# Mutating a helical minibinder against a molybdopterin-binding oxidoreductase

Target sequence: MRSAYIPGLASGLLMLSLFFGAQAAELRPSDASPSSDTTPVLTIRDHGERQRLSLADIEAAGLYESRFRHFEGPEGRFLGVRLTSLLDEHDISGFQRVRLVAEDGYTVFLNPDELRQKAYLLVTRLDGEPIPRDAFGPLMLVVPEDAEAVMDGHPSMTQWIWGIVELQAL

Starting binder sequence: DIELKLRRARAFVRMLEMALDYMEKNPDISQEYRDYVASLKEIIEGFLENLSENYGEMSGEQREEQEELLDDFIELAVRAAQL

Modelled complex:
């Protein structure tokens, strides 16, 4: 019989058992304190205007969290803001699509119907800590309700862009 | 930065592996399409190996050309996995 009571394994086993089935990806409001980090990490472009947002600026839109395993390996508590809340907070509306651009140039487009149909979470922290740029940072886009399907290779995994540095309303 | 692009591209090879596994479980996906995705994965793998081995010895013009091809392959991988 394997020992299930190594302290770190016991905590991980409890987390894994809580995530069995579709319930692993529930998105809920977070009690975490918003970040006070004012270092710019995201450029927003809208109607020829440019803004640079810090983690503090982003997280002011309202924090949510979800626990799941990302298909690229990271697992834990993904903390961020709903993408729609961020857009609303900065008066970004009337667009036909949103363009998200990663530091390496990878690009994802989302239209208003997609944004309305699912909860897109712009992740700012994993397990309470900002995401290092040499991993998946500074920001990741995830859809917690799709976490199980994405782990199975569902086509929606192509929307899970990481390394995000720019958002453009088009 | 070529290293960031190579890292992303290798992640997308893994994504195509996952997509192939998904397609094997879905009877609505044709064998012809699965063969296309498998072939695309193999082509991208070979391209990445050659690029990472030879990039340092390429001219600036050659690097630009290879990076454009890399961008094209990333886009093809994404589109292949979206079905």
């Amino acid at each position: 019989m394997r020992s299930a009571y190594i302290p770190g394994l016991a905590s991980g086993l409890l987390m894994l058992s809580l995530f069995f089935g579709a319930q692993a990806a529930e998105l809920r409001p977070s009690d975490a304190s918003p970040s006070s980090d004012t270092t710019p990490v995201l450029t927003i472009r809208d109607h020829g205007e440019r803004q640079r947002l810090s983690l503090a600026d982003i997280e002011a839109a309202g924090l949510y969290e979800s626990r799941f395993r990302h298909f690229e390996g990271p697992e834990g508590r993904f903390l961020g803001v709903r993408l729609t809340s961020l857009l609303d907070e900065h008066d970004i509306s009337g667009f036909q699509r949103v363009r998200l651009v990663a530091e390496d140039g990878y690009t994802v487009f989302l239209n208003p119907d997609e944004l309305r149909q699912k909860a897109y979470l712009l992740v700012t922290r994993l397990d309470g800590e900002p995401i290092p740029r040499d991993a998946f940072g500074p920001l990741m886009l995830v859809v917690p309700e799709d976490a199980e399907a994405v782990m199975d290779g569902h086509p929606s995994m192509t929307q899970w862009i990481w390394g995000i540095v720019e958002l453009q309303a088009l | 930065d070529i290293e960031l692009k190579l890292r992303r591209a290798r992640a997308f090879v893994r994504m195509l592996e996952m997509a192939l596994d998904y397609m094997e479980k879905n009877p609505d996906i044709s064998q012809e399409y699965r063969d296309y995705v498998a072939s695309l994965k193999e082509i991208i793998e070979g391209f990445l190996e050659n690029l990472s081995e030879n990039y340092g010895e390429m001219s600036g013009e050659q690097r630009e050309e290879q990076e454009e091809l890399l961008d094209d392959f990333i886009e093809l991988a994404v589109r292949a996995a979206q079905l």

The target is an oxidoreductase molybdopterin-binding domain-containing protein from Gammaproteobacteria, and the binder is an 83-residue miniprotein. On one side of the site, the target's acidic Glu72, Glu103 and Asp104 accompany the aromatic Tyr106 and Trp162. On the other lie its Phe71 and the stretch from Met151 to Thr158.

The binder's first helix supplies most of the interface. Its Arg8 and Arg14 form salt bridges with target Asp104 and Glu72, respectively, while its Met15, Met18 and Tyr22 cover the other side. The third helix and the tail rest against target Tyr106 and Thr158.

Every gain, loss and neutral result below, like every structure, is a computational estimate rather than a measurement. Each mutant is compared with its parent, the best binder up to that point.

## Lys5 to Arg, Ala11 to Tyr

With arginine in place of Lys5 and tyrosine in place of Ala11, predicted affinity falls sharply. Position 5 only grazes target Asp104 either way. Tyr11 keeps alanine's contacts with target Glu72 and Trp162 and also reaches Phe71 and the Trp160 backbone, but the binder's Arg14 loses its salt bridge. The bulky ring may disturb how the first helix sits.

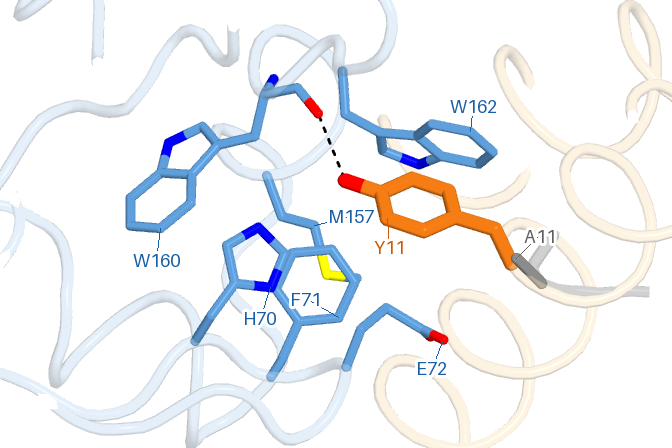
Tyrosine in place of Ala11 near target Phe71, Glu72 and Trp162, with the old side chain gray, the new one orange and target residues blue. Dashes in these pictures mark polar contacts in a single prediction; the discussion ignores those that don't recur across predictions.

## Leu4 to Gln, Arg8 to Ser

Glutamine in place of Leu4 and serine in place of Arg8 give a mutant that ranks far worse. In the parent, Leu4 touches target Glu103, while Arg8 pairs with target Asp104, lies against Tyr106 and Trp162, and hydrogen bonds to the Trp162 backbone. The mutant cannot be placed reliably, plausibly because serine has neither arginine's reach nor its charge.

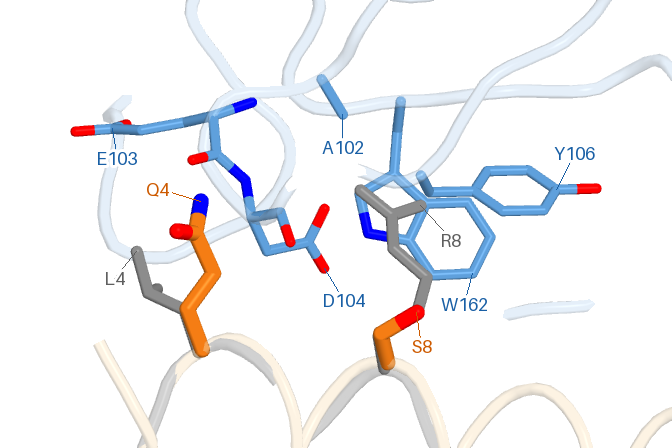
Serine in place of Arg8 and glutamine in place of Leu4, overlaid on the parent's pose near target Glu103, Asp104 and Trp162.

## Met18 to Ile, Gln82 to Ala

Isoleucine in place of Met18, with alanine in place of Gln82, is expected to hurt badly. Ile18 retains methionine's contacts with target Gly153 and Met157 but loses Phe71 and Met151, perhaps because a shorter, branched chain cannot reach them. In the binder's tail, Ala82 gives up the contact with target Thr158.

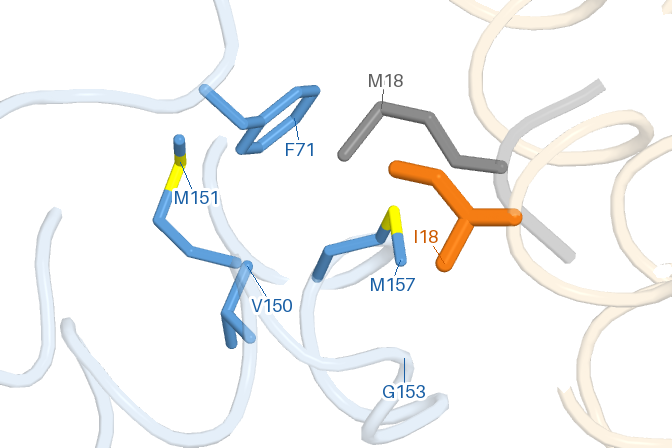
Isoleucine in place of Met18, beside target Phe71, Met151, Gly153 and Met157.

## Met18 to Lys, Ile74 to Val, Leu83 to Phe

Lysine in place of Met18, valine in place of Ile74 and phenylalanine in place of Leu83 are predicted to stabilize the complex. Lys18 trades methionine's packing for a hydrogen bond to the target's Met151 backbone, a natural partner for an amine on a long, flexible chain. Phe83 rests on target Pro155, which leucine only brushed, while Val74 eases away from target Tyr106. The binder's Lys5 also gains a hydrogen bond to the target's Asp104 backbone. No single mutation can be credited, and all three pass into the new parent.

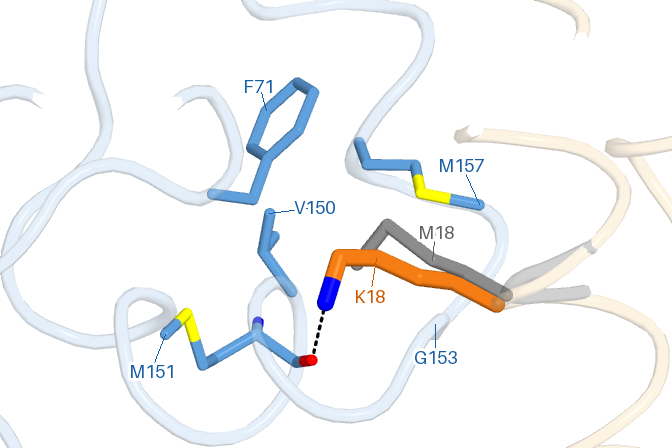
Lysine in place of Met18, beside target Phe71, Met151 and Met157.

## Lys5 to Ala, Ala81 to Gly

The mutant with alanine in place of Lys5 and glycine in place of Ala81 is expected to be a much weaker binder. No dependable binding geometry emerges. Alanine cannot offer lysine's side-chain hydrogen bonding near target Asp104, and glycine may fray the end of the third helix, where Ala81 only skims the target.

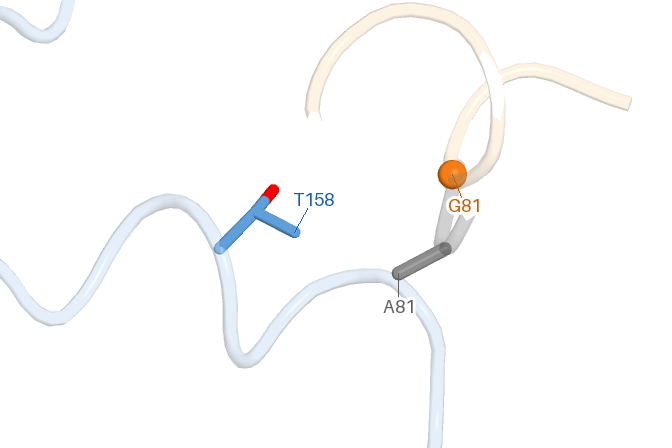
Glycine in place of Ala81, overlaid on the parent's pose near target Thr158.

## Arg14 to Glu, Lys18 to Gln

Glutamate in place of Arg14 and glutamine in place of Lys18 are predicted to destabilize the complex. The links to target Glu72 and Met151 disappear, and the binder docks differently, with Gln18 meeting target Thr158 and the Phe109 backbone. Repulsion between Glu14 and target Glu72 may disfavor the original arrangement.

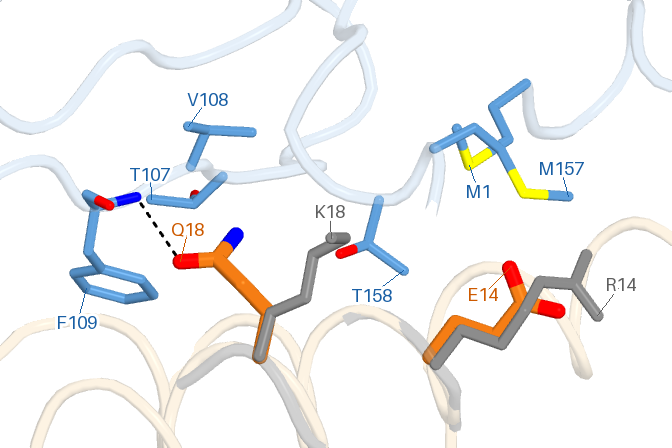
Glutamine in place of Lys18 and glutamate in place of Arg14, with the parent overlaid on the new pose near target Phe109 and Thr158.

## Arg7 to Lys, Lys18 to Ile, Val78 to Glu

With lysine in place of Arg7, isoleucine in place of Lys18 and glutamate in place of Val78, the design ranks far worse. Lys7 still bonds to the target's Ala135 backbone, and Glu78 keeps valine's contacts with target Tyr106 and Thr158. Ile18 touches target Phe71 but forfeits the Met151 hydrogen bond. That loss, or the cost of partly burying glutamate, could explain the result.

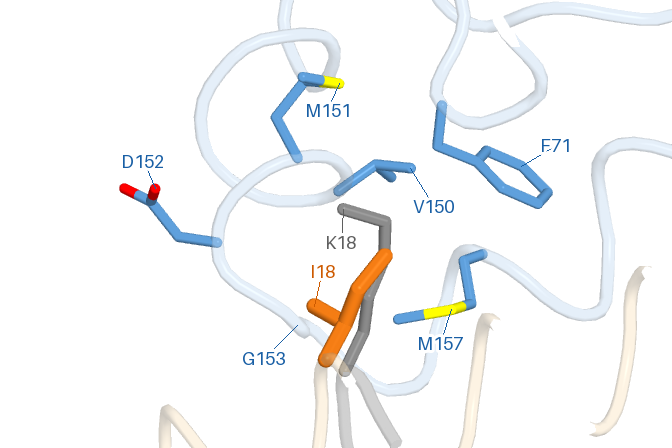
Isoleucine in place of Lys18, beside target Phe71, Met151 and Met157.

## Arg14 to Tyr, Phe83 to Ala

Tyrosine in place of Arg14 and alanine in place of Phe83 lower predicted affinity. The binder shifts, and Tyr14 lies against target Asp152 and Gly153 instead of pairing with Glu72. Ala83 lets go of target Pro155, while the binder's Leu4 and Arg7 lose contacts too. A local mutation can thus be accompanied by changes across the whole interface.

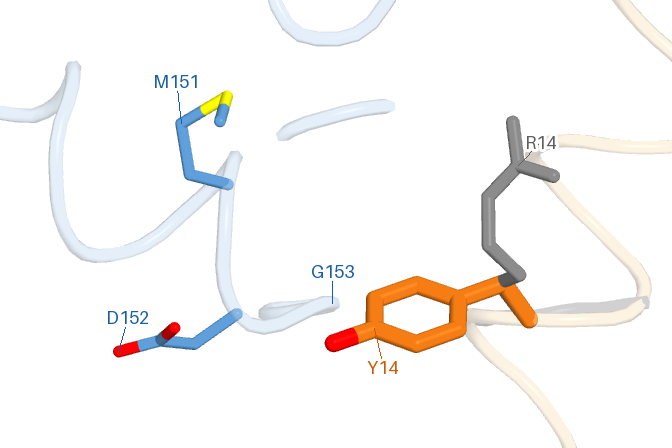
Tyrosine in place of Arg14, with the parent overlaid on the new pose near target Met151, Asp152 and Gly153.

## Ala11 to Ser, Asp21 to Gly, Glu53 to Lys

Serine in place of Ala11, glycine in place of Asp21 and lysine in place of Glu53 leave predicted affinity about level. Ser11 exchanges alanine's packing against target Glu72 and Trp162 for a hydrogen bond to Glu72, and the binder's Leu4 and Arg7 now reach that tryptophan. Positions 21 and 53 have no lasting target contact before or after. The parent is retained.

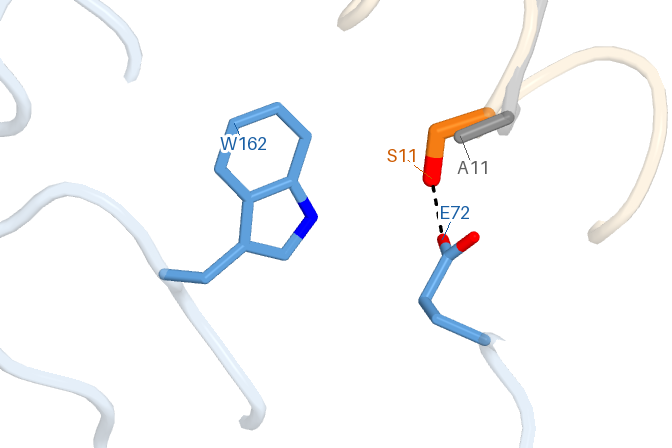
Serine in place of Ala11, beside target Glu72 and Trp162.

## Ala11 to Ser, Ala81 to Leu

Serine in place of Ala11, now with leucine in place of Ala81, is expected to help. Ser11 again bonds to target Glu72. Leu81 settles against target Thr158, which alanine hardly reached, as the binder's Val78 and Gln82 release it. Comparison with the previous mutant points to the larger nonpolar side chain at 81, although the other mutations there could have masked a benefit from serine. Both mutations are carried forward.

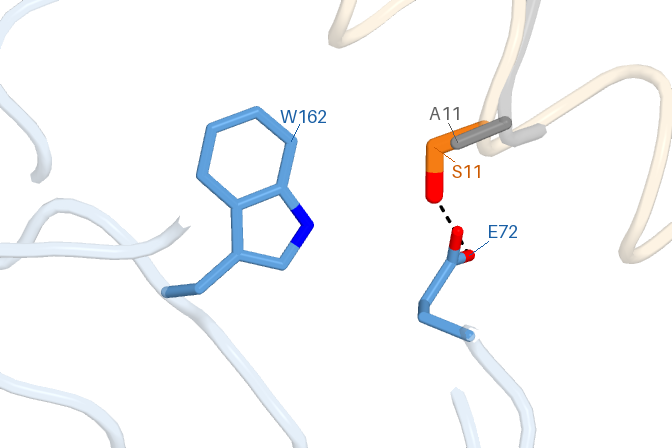
Serine in place of Ala11, with target Glu72 and Trp162 alongside.

## Leu4 to Val, Arg8 to Leu

With valine in place of Leu4 and leucine in place of Arg8, predicted affinity drops steeply. Val4 keeps only target Asp104, losing Glu103 and Trp162. Leu8 still touches target Asp104 and Tyr106, but the salt bridge and its links to Trp162 are gone. Nonpolar packing alone seems a poor substitute for arginine's charged tip.

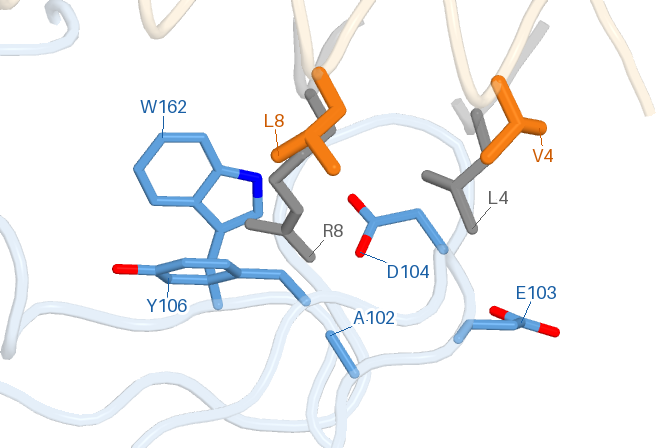
Leucine in place of Arg8 and valine in place of Leu4, near target Asp104, Tyr106 and Trp162.

## Arg8 to Ile, Ala19 to Asn, Leu81 to Ala

Isoleucine in place of Arg8, asparagine in place of Ala19 and alanine in place of Leu81 are predicted to destabilize the complex severely. The modelled placement is too uncertain to read contacts from. Isoleucine cannot form a salt bridge with target Asp104, and alanine probably surrenders leucine's hold on target Thr158. The parent's Ala19 has little contact to lose.

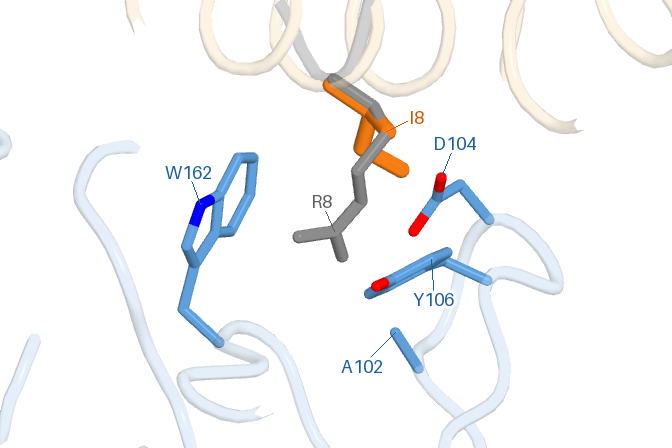
Isoleucine in place of Arg8, overlaid on the parent's pose near target Asp104, Tyr106 and Trp162.

## Arg8 to His, Leu81 to Asp

Histidine in place of Arg8 and aspartate in place of Leu81 are expected to make a far weaker binder. Again there is no trustworthy bound structure. Histidine is shorter than arginine and mostly uncharged, so it likely pairs poorly with target Asp104, while aspartate puts a charge where leucine lay against target Thr158.

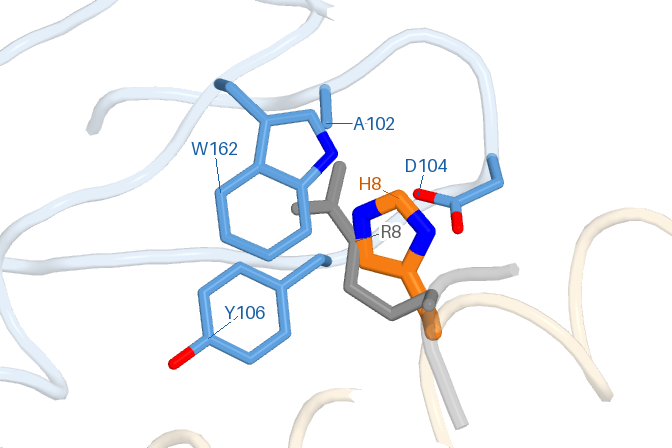
Histidine in place of Arg8, near target Asp104, Tyr106 and Trp162.

## Ala9 to Gly, Arg14 to Leu

With glycine in place of Ala9 and leucine in place of Arg14, predicted affinity rises. Leu14 replaces the salt bridge to target Glu72 with packing against the same residue, and the binder's Val74 closes onto target Tyr106. Position 9 makes no stable target contact in either form. The salt bridge appears dispensable, perhaps because Ser11 already gives target Glu72 a polar partner, though the contacts do not fully explain the gain. This mutant becomes the parent.

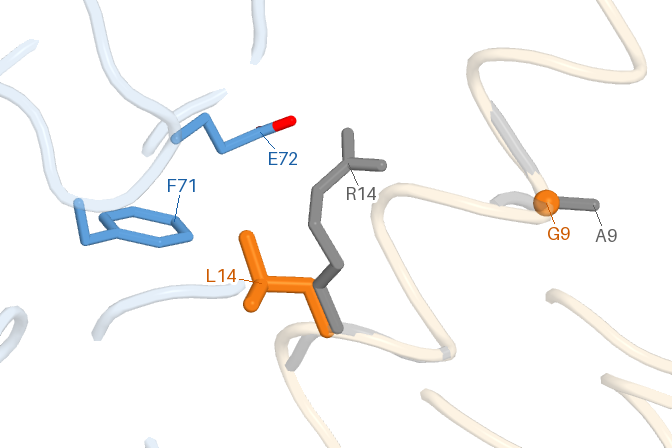
Leucine in place of Arg14 and glycine in place of Ala9, with target Phe71 and Glu72.

## Leu4 to Tyr, Ala19 to Thr

The mutant with tyrosine in place of Leu4 and threonine in place of Ala19 ranks worse. Tyr4 keeps leucine's contacts and adds target Arg133 and the Gly137 backbone, while Thr19 gains a hydrogen bond to the target's Gly153 backbone. However, the binder's Arg7 loses target Ala135, and its Lys18 loses target Met157. The new contacts may displace more useful ones.

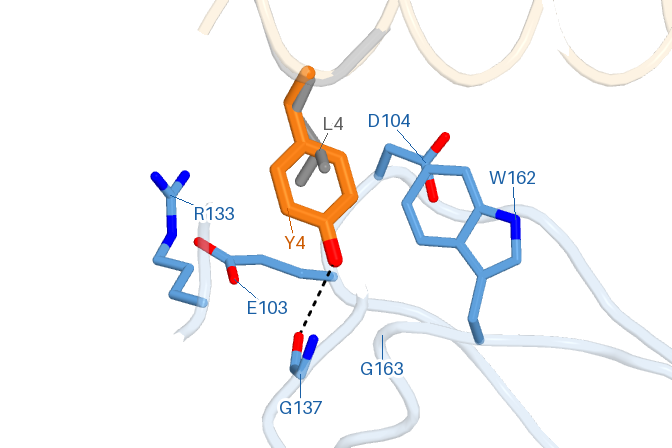
Tyrosine in place of Leu4, near target Glu103, Arg133, Gly137 and Trp162.

## Arg8 to Gln, Tyr22 to Phe, Val74 to Leu

Glutamine in place of Arg8, phenylalanine in place of Tyr22 and leucine in place of Val74 are expected to hurt greatly. No convincing docking results. Phenylalanine preserves the ring that lies along target Asp152 to His154, and leucine keeps nonpolar character near target Tyr106. The lost charge at position 8 is therefore the likeliest cause, though it is not isolated.

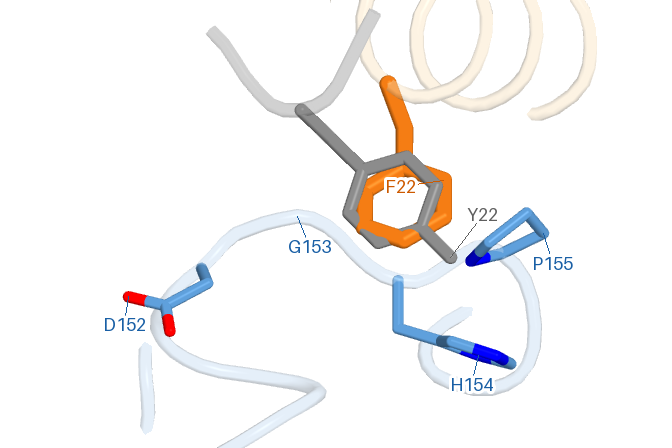
Phenylalanine in place of Tyr22, beside target Asp152, Gly153, His154 and Pro155.

## The resulting design and what the target wants

The best design is the parent established by the Gly9 and Leu14 mutations, which also carries Ser11, Lys18, Val74, Leu81 and Phe83. It ranks far better than the start, and its interface is predicted with confidence.

Final binder sequence: DIELKLRRGRSFVLMLEKALDYMEKNPDISQEYRDYVASLKEIIEGFLENLSENYGEMSGEQREEQEELLDDFVELAVRALQF

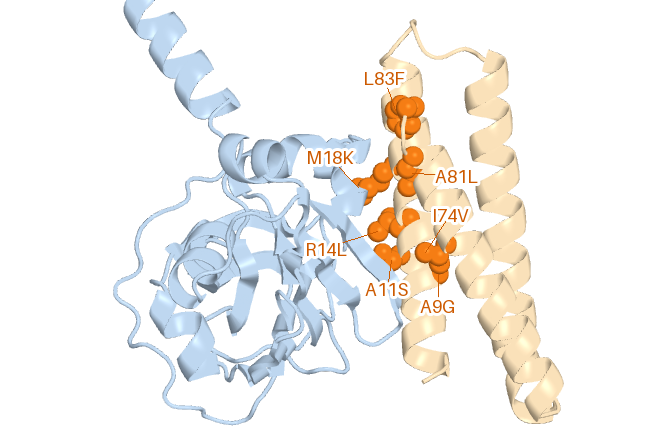
The final complex, with the target pale blue, the binder pale orange and side chains that differ from the start as orange spheres.

The predictions most consistently favor arginine at binder position 8, pairing with target Asp104 beside Tyr106 and Trp162. Every mutant lacking it ranks far worse, although each carries other mutations too. Along the same helix, they favor leucine at 4, a small residue such as serine at 11, leucine at 14 against target Glu72, and lysine at 18 reaching the target's Met151 backbone. The binder's Lys5 and Arg7 add hydrogen bonds to the target backbone, while its Phe12, Met15 and Tyr22 supply packing.

Toward the binder's C terminus, the predictions prefer nonpolar side chains: valines at 74 and 78 on target Tyr106, leucine at 81 on target Thr158 and phenylalanine at 83 on target Pro155. Since mutations come in groups, the warnings are tentative, but the predictions disfavor tyrosine at 4, 11 or 14, isoleucine at 18, glycine at 81, and acidic residues at 14, 78 or 81.